# Shaping an antibody against a BRCT domain

The target is a BRCT domain-containing protein from Marinilactibacillus psychrotolerans. The site spans helices, strands and the loops between them, and the binder is an antibody Fv.

Target sequence: MLKNEKVVFTGRLDSMTRTEAKHLILALKGSVQSSVSKSTTLLVVGKRTIDLFEQDSRPKKIKAAEELNSNGHHIKLINEKDLLTLVVDHLIRITVL

Starting design: VH: QVQLQESGPGLVAPSQSLSITCTVSGFSLTIYDLNWVRQPPGKGLEWLGMISHLGLETYNSALKSRLSISKDNSKSQVFLKMNSLHTDDTARYYCAREDDDDKPYWGQGTTLTVSS VL: DIVLTQSPASLSASVGETVTITCRASGNIDDDLAWYQQKQGKSPQLLVYSASELADGVPSRFSGSGSGTQYSLKINSLQPEDFGSYYCQHSYDLPYTFGGGTKLEIK

The predicted pose of the binder on its target:
């Protein structure tokens, strides 16, 4: 399922640490990147604290993904629930084999 | 607006225990991990350990038998305890919010001297 | 544990010169490498993250490069404010580790 997926994380997940999330993606045959690139396929969006003096509140990684998508790339932005759903769907598929 | 401030005893005798408090503001310990780093005089930086936003602790392998990290999310405080102090533990101790998404924030550090 | 070997340990250079500092990892760290600058008596300051991304406010004369196990920090046209110590750090897997540091001094 996650084979050929190249995953970037931004923000914090409620259910796991960043290290646990990285290991989960690797165990499912995906790869993890430290920054958004032309080869990125998934951007997983977690929580973050917003600066009180604000500015553009959107993370740099989200802006980068949107810029690449406007130039013809297809980076899918997903939340933690979407990520966990992908993992569950993969595991269910294994049990039916 | 993000701030980290370390506070500790300054001078401690060998064989005693150390307790250093990191008080944070401008962010939540339920979202961000907190790291401890030390630097002996004239030497490099040494990562000591972290406590995750979920409360999971990880330690420097060489020091783990003497270290303990805990936190109180409601007080915005993280605690570093080190037992069985040696003179080699003399260093500046930092807490840091480290995140590959955001700019890391470091406290000013607090100096610990271990001397008879 | 992943060990970072930083070289050189010290370096003397003149203002206007270009210098390169290297950081070799004992295992693949997939660009999860940061470079810090530390001036005497100050907290470390981030220069580069993700191997090659400049942190906000860092002058463009700094650049990071590398992949896998081999990484470099390049400083073009050294300025007086660039003297100090430099550290690489990985965040690929726990425990995190720092390189041994490079002290950059004015010739």

All structures and binding effects here are predicted by computation, and none is measured. Numbering runs sequentially along each chain, without an antibody numbering scheme. Antibody residues are marked heavy-chain or light-chain, and unmarked residues are the target's. Each variant is built from and compared with the incumbent, the best design so far.

## CDR-L1 and the heavy-chain loops

What does light-chain D30Y do, in CDR-L1, where the aspartate only grazes target S34?

It is predicted to be helpful and joins the incumbent. The tyrosine also just grazes S34, but light-chain S50 now rests against S34 and the light-chain S91 backbone hydrogen-bonds to K22. The benefit may be indirect.

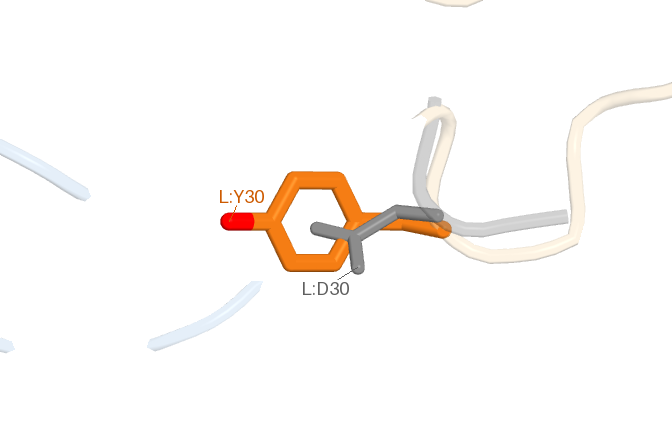
Light-chain D30Y, with no target residue near enough to draw; close-ups show the old side chain gray, the new orange and target residues blue. Only one of the repeated predictions is pictured each time, with dashes for its possible hydrogen bonds; the text goes by what most predictions agree on, which may be fewer bonds.

How does heavy-chain D100S with light-chain Y30P fare? The aspartate, in CDR-H3, forms salt bridges with R18 and K61, while the tyrosine brushes S34.

Predicted affinity is lower. Serine retains only a hydrogen bond to K61, and light-chain S50 loses its bond to S34. Lost charge or proline's rigidity could be responsible.

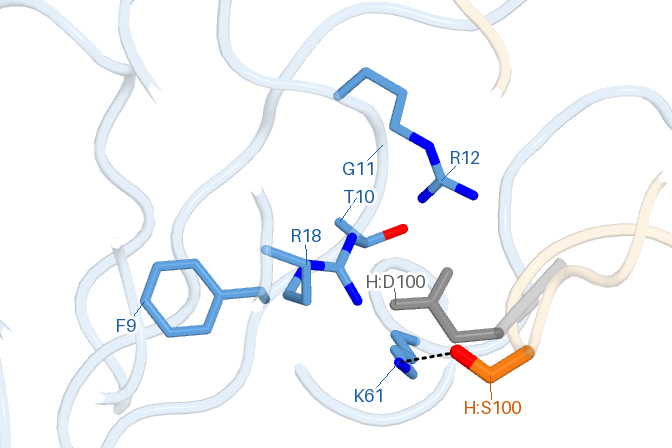
Heavy-chain D100S beside target R12, R18 and K61.

What follows from heavy-chain I31D/D102G? The CDR-H1 isoleucine lies against R12 and R48, and the CDR-H3 aspartate pairs with R48.

The variant is predicted to bind far more weakly. The new aspartate pairs with K47, but glycine makes no lasting contact, and heavy-chain D100 loses R18. Removing an acid from this basic surface is a plausible cause, though the substitutions are not separated here.

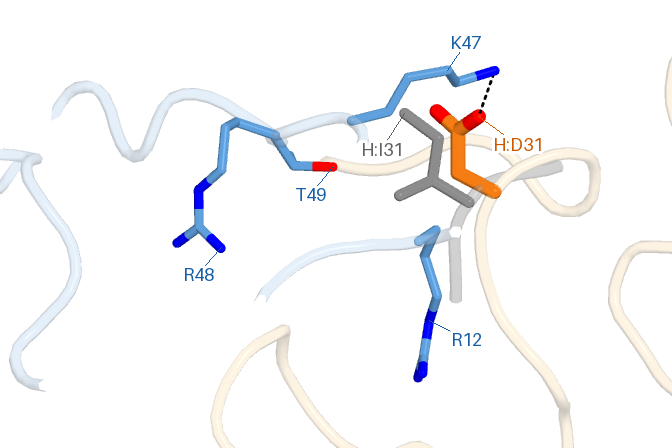
Heavy-chain I31D among target R12, K47, R48 and T49.

Does heavy-chain F27L matter, given that this CDR-H1 phenylalanine skims T49?

It is predicted to be harmless but no improvement, so the incumbent stays. Leucine skims T49 too, suggesting that the ring contributes little to the interface.

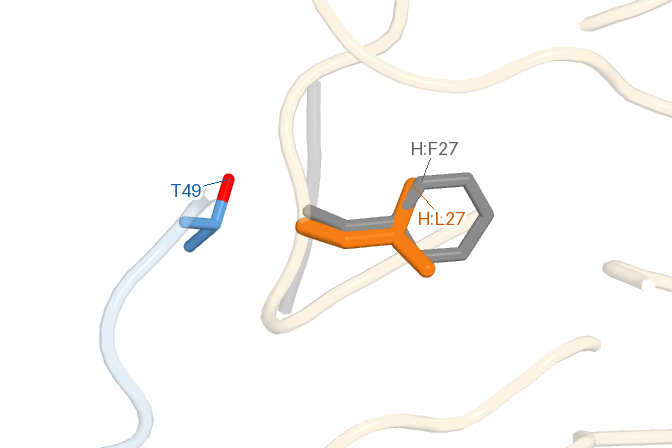
Heavy-chain F27L near target T49.

What if heavy-chain I31D accompanies light-chain S91F? The isoleucine touches R12 and R48, and the CDR-L3 serine bonds to K22 through its backbone.

The pair is predicted to strengthen binding, and both enter the incumbent. The aspartate lies against R48, phenylalanine keeps the backbone bond, and heavy-chain D101 gains hydrogen bonds to the backbone of K60 and K61. CDR-H3 may be better seated, but neither substitution can be credited alone.

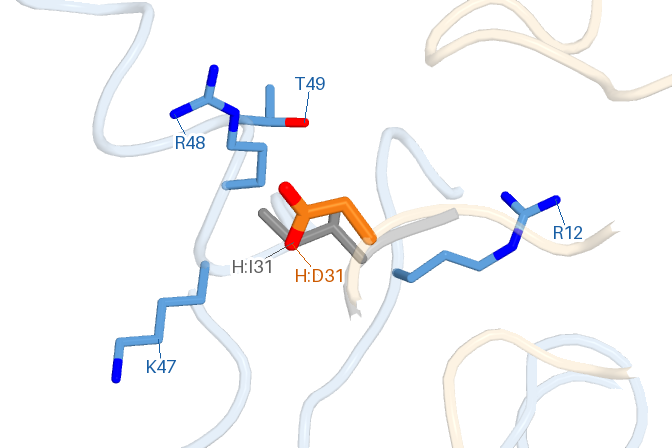
Heavy-chain I31D with target R12, K47, R48 and T49.

## CDR-H3 and its neighbours

How is heavy-chain D100H received? The aspartate now nestles against G11 and P59, its backbone bonded to T10.

It is a far poorer predicted binder. The antibody settles in a different position, histidine leans on R18, and heavy-chain D33 and E98 lose their salt bridges to R12. The bulkier, largely neutral ring probably cannot occupy the aspartate's place.

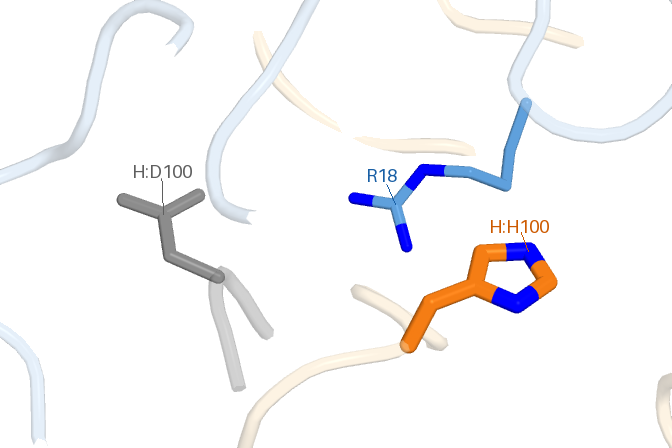
Heavy-chain D100H near target R18, with the old binder overlaid on the new pose.

What about light-chain D93Y, replacing a CDR-L3 aspartate that hydrogen-bonds to H23?

This is predicted to be very harmful. Tyrosine touches H23 without that bond, and heavy-chain D33 and E98 again release R12. A small polar partner seems to suit the histidine better than a large ring.

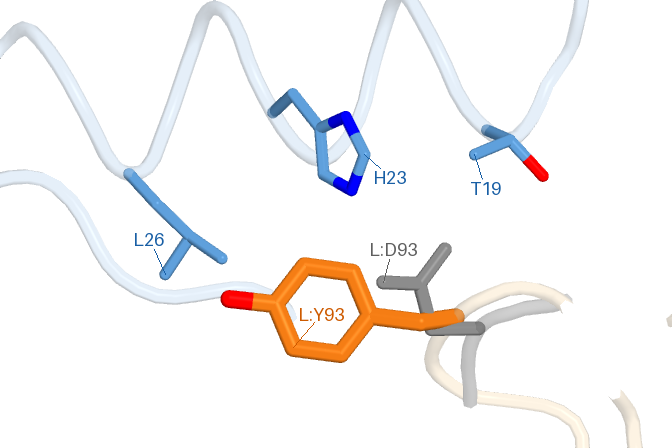
Light-chain D93Y beside target T19, H23 and L26.

What happens with heavy-chain D101G and light-chain S50A? The aspartate touches P59 and K60 and bonds to the backbone of K60 and K61. The CDR-L2 serine touches S34 and bonds to its backbone.

Predicted affinity is far lower. The complex cannot be modelled with confidence, so no new contacts can be described. Both substitutions remove hydrogen-bonding side chains, and either loss could matter.

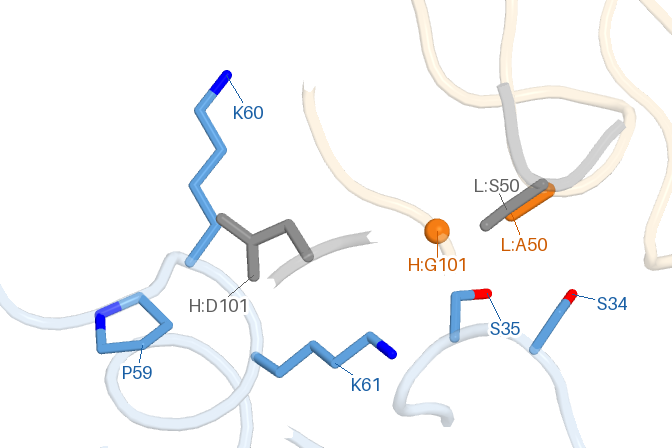
Heavy-chain D101G and light-chain S50A, overlaid on the earlier design's pose, near target S34, P59, K60 and K61.

What does heavy-chain D102G do alone, now that this aspartate pairs with R12, R18 and K61?

It is predicted to weaken binding greatly. Glycine scarcely reaches R18, and heavy-chain D33, H53 and E98 lose contacts with R12. The acid probably helps organize this basic cluster, which would also fit the earlier variant containing this substitution.

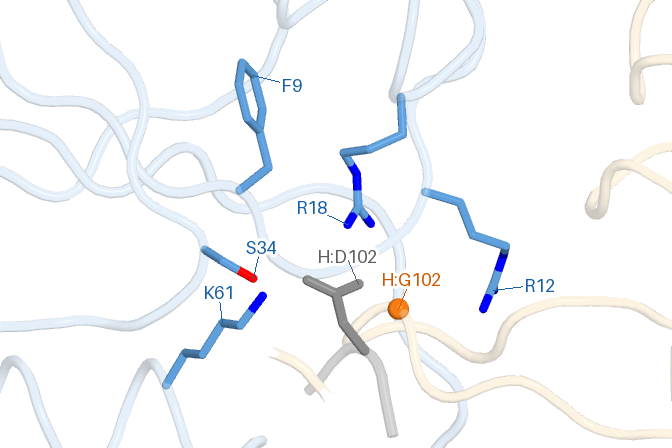
Heavy-chain D102G facing target R12, R18 and K61.

## The flanking loops and the basic cluster

How do heavy-chain D31V and light-chain Y92W perform together? The aspartate rests on R48, and the CDR-L3 tyrosine's backbone bonds to K22.

The variant is predicted to bind more weakly. Valine meets R12 and K47, while tryptophan covers K22 and L26 but lacks the backbone bond. Heavy-chain E98 also loses R12. The missing acid, the larger ring or both may be to blame.

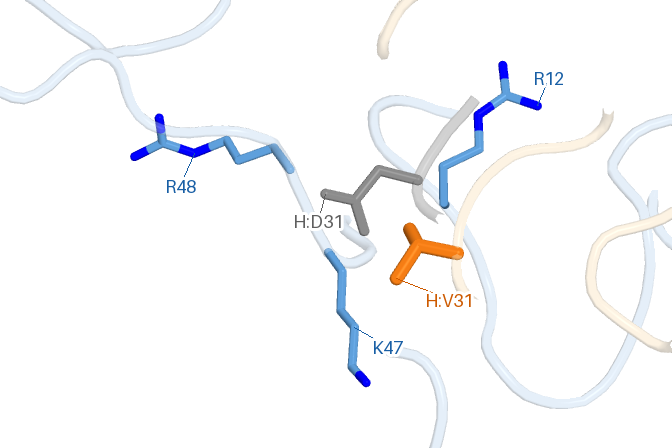
Heavy-chain D31V near target R12, K47 and R48.

What comes of heavy-chain L54I, where the CDR-H2 leucine sits against M16 and T17?

Predicted affinity is much lower. Isoleucine leaves these residues and only brushes D14. Although the side chains are isomers, isoleucine branches closer to the backbone, which may spoil the fit.

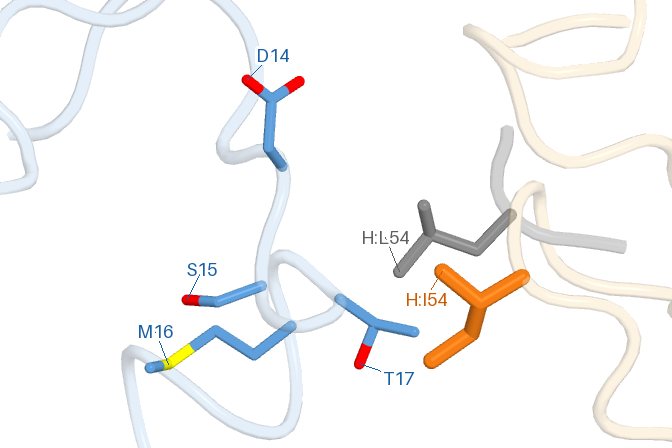
Heavy-chain L54I along target D14, S15, M16 and T17.

What is the effect of heavy-chain D100E, lengthening the acid that touches T10, G11 and P59?

It is predicted to be strongly harmful. Glutamate pairs with R18 and K22 instead, while heavy-chain D33 and E98 lose R12 and heavy-chain D101 leaves P59. Charge alone appears insufficient: the extra length may draw the loop out of place.

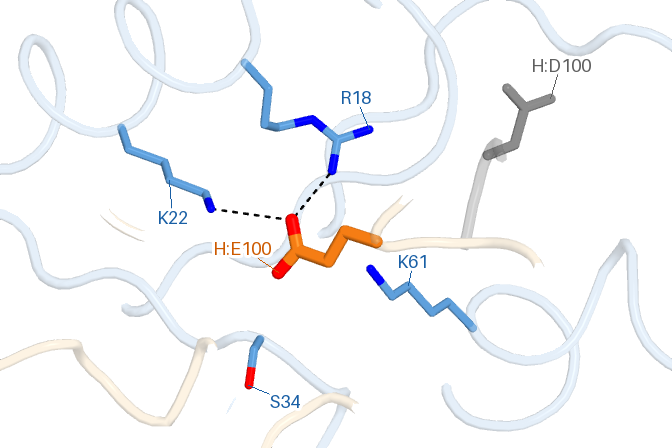
Heavy-chain D100E near target R18, K22 and K61, with the old binder overlaid on the new pose.

And heavy-chain D100A/D102L? The first aspartate contacts T10, G11 and P59, and the second pairs with R12, R18 and K61.

The variant is predicted to bind much more weakly, and the antibody docks differently. Alanine touches G11 and R12 and bonds to R18 through its backbone, while leucine merely skims R18 and K22. Nonpolar groups probably compensate poorly for acids among so many positive charges.

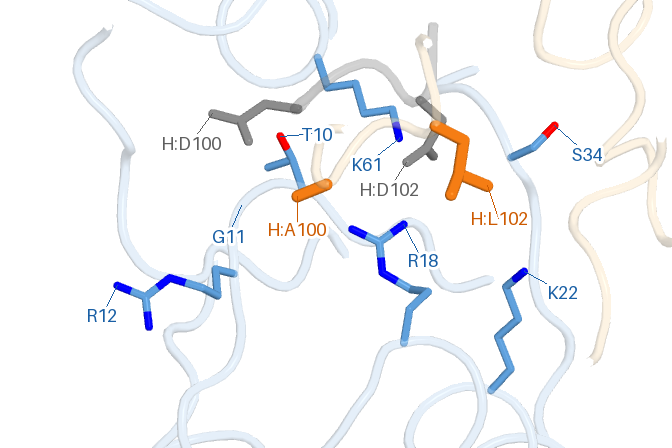
Heavy-chain D100A/D102L among target T10, G11, R12, R18, K22 and K61.

What does light-chain Y92F change, removing the hydroxyl from a residue whose backbone bonds to K22?

It is a better predicted binder and becomes the incumbent. Phenylalanine keeps the bond and lies against K22 and L26, while light-chain Y30 gains contact with L26 and V32. The less polar ring probably lets both aromatics settle onto this hydrophobic patch.

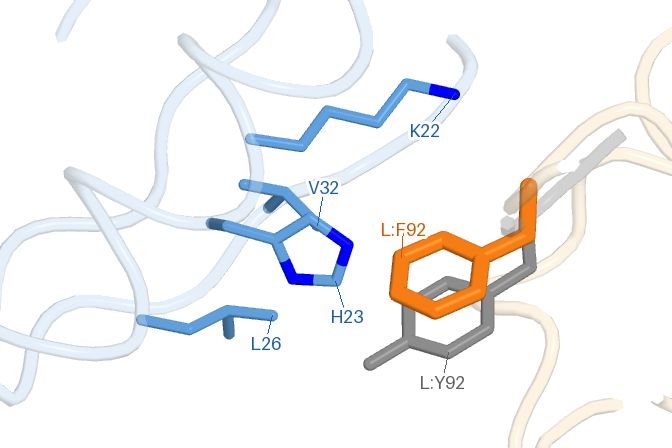
Light-chain Y92F beside target K22, H23, L26 and V32.

Where does heavy-chain L54R with light-chain D56Y lead? The leucine contacts M16 and T17, and the CDR-L2 aspartate pairs with K60.

Predicted affinity is about the same, and the incumbent stays. Arginine bonds to the D14 backbone and touches S15, tyrosine finds no stable partner, and heavy-chain D33 and E98 lose R12. Gains may offset losses. Like leucine, arginine lacks isoleucine's early branch, which could explain its apparent tolerance.

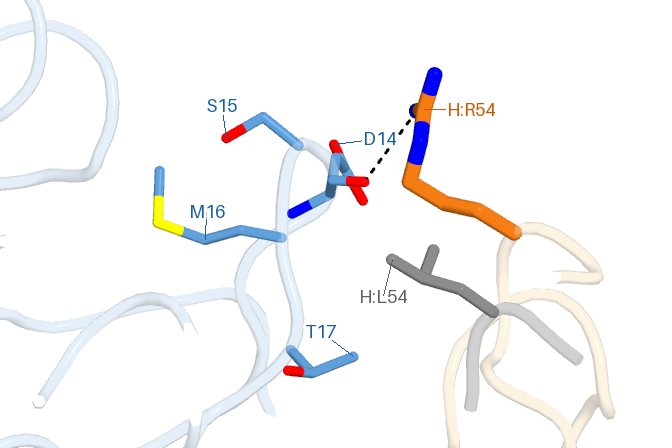
Heavy-chain L54R along target D14, S15, M16 and T17.

How does heavy-chain D100H behave in the current incumbent, where the aspartate still contacts T10, G11 and P59?

It is predicted to weaken binding, though less drastically than before. Histidine again lies against R18, and heavy-chain D33 and E98 again lose R12, supporting the inference that a short acid fits best.

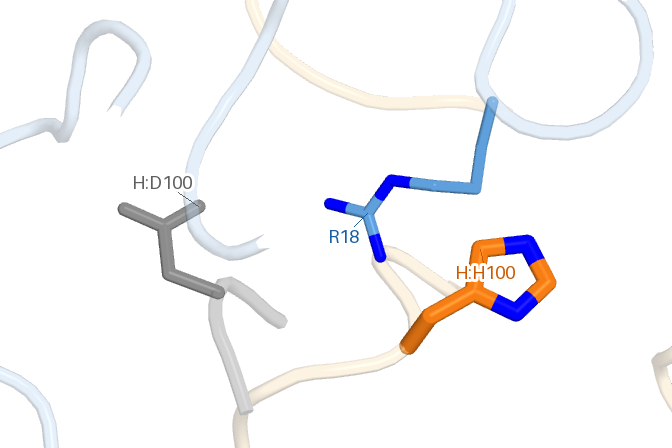
Heavy-chain D100H by target R18, with the old binder overlaid on the new pose.

What about light-chain F91D, at a position that bonds to K22 through its backbone?

The variant is predicted to bind more weakly. That bond survives, but heavy-chain D100 loses G11, and heavy-chain D99 replaces heavy-chain D33 and E98 at R12. Direct contacts do not explain this; the ring may support CDR-H3 from within the antibody.

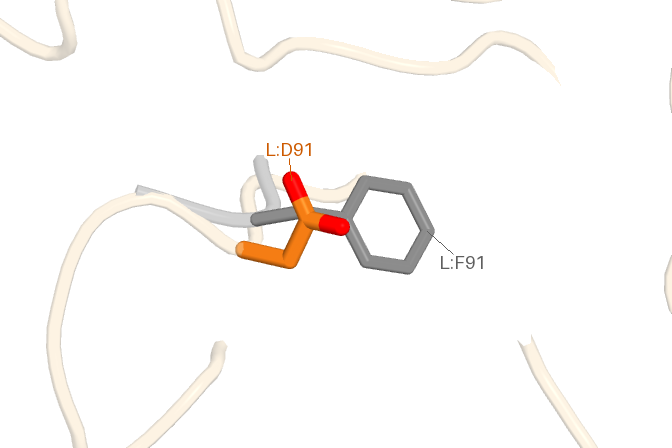
Light-chain F91D, with no target residue close enough to draw.

## The whole interface

The best design overall carries heavy-chain I31D and light-chain D30Y/S91F/Y92F. It is predicted to bind far more tightly than the starting design, with a confidently modelled interface.

Final design: VH: QVQLQESGPGLVAPSQSLSITCTVSGFSLTDYDLNWVRQPPGKGLEWLGMISHLGLETYNSALKSRLSISKDNSKSQVFLKMNSLHTDDTARYYCAREDDDDKPYWGQGTTLTVSS VL: DIVLTQSPASLSASVGETVTITCRASGNIYDDLAWYQQKQGKSPQLLVYSASELADGVPSRFSGSGSGTQYSLKINSLQPEDFGSYYCQHFFDLPYTFGGGTKLEIK

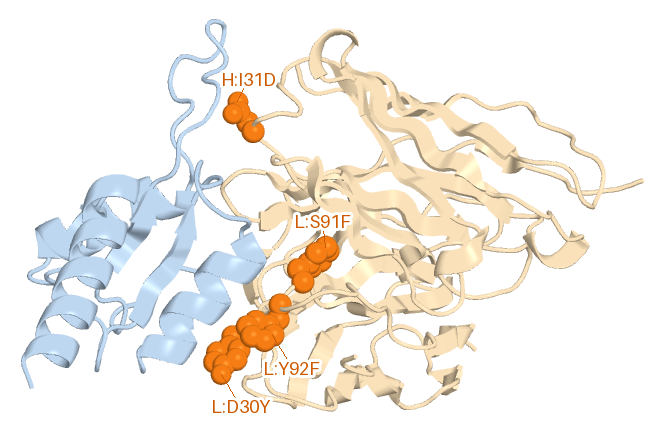
The final complex, with the target pale blue, the binder pale orange and side chains differing from the start as orange spheres.

The predictions favor acids facing the target's basic residues. Heavy-chain D33 and E98 pair with R12, heavy-chain D102 with R18 and K61, and light-chain D32 with K22. Heavy-chain D100 fits against T10, G11 and P59, while heavy-chain D101 holds the backbone of K60 and K61.

Around this core, they favor light-chain Y30 and F92 over L26, phenylalanine at light-chain 91, a small hydrogen-bonding light-chain D93 at H23, and heavy-chain L54 against M16 and T17. They argue against stripping acids from CDR-H3, enlarging heavy-chain D100 even to glutamate, or placing isoleucine at heavy-chain 54, tyrosine at light-chain 93 or aspartate at light-chain 91.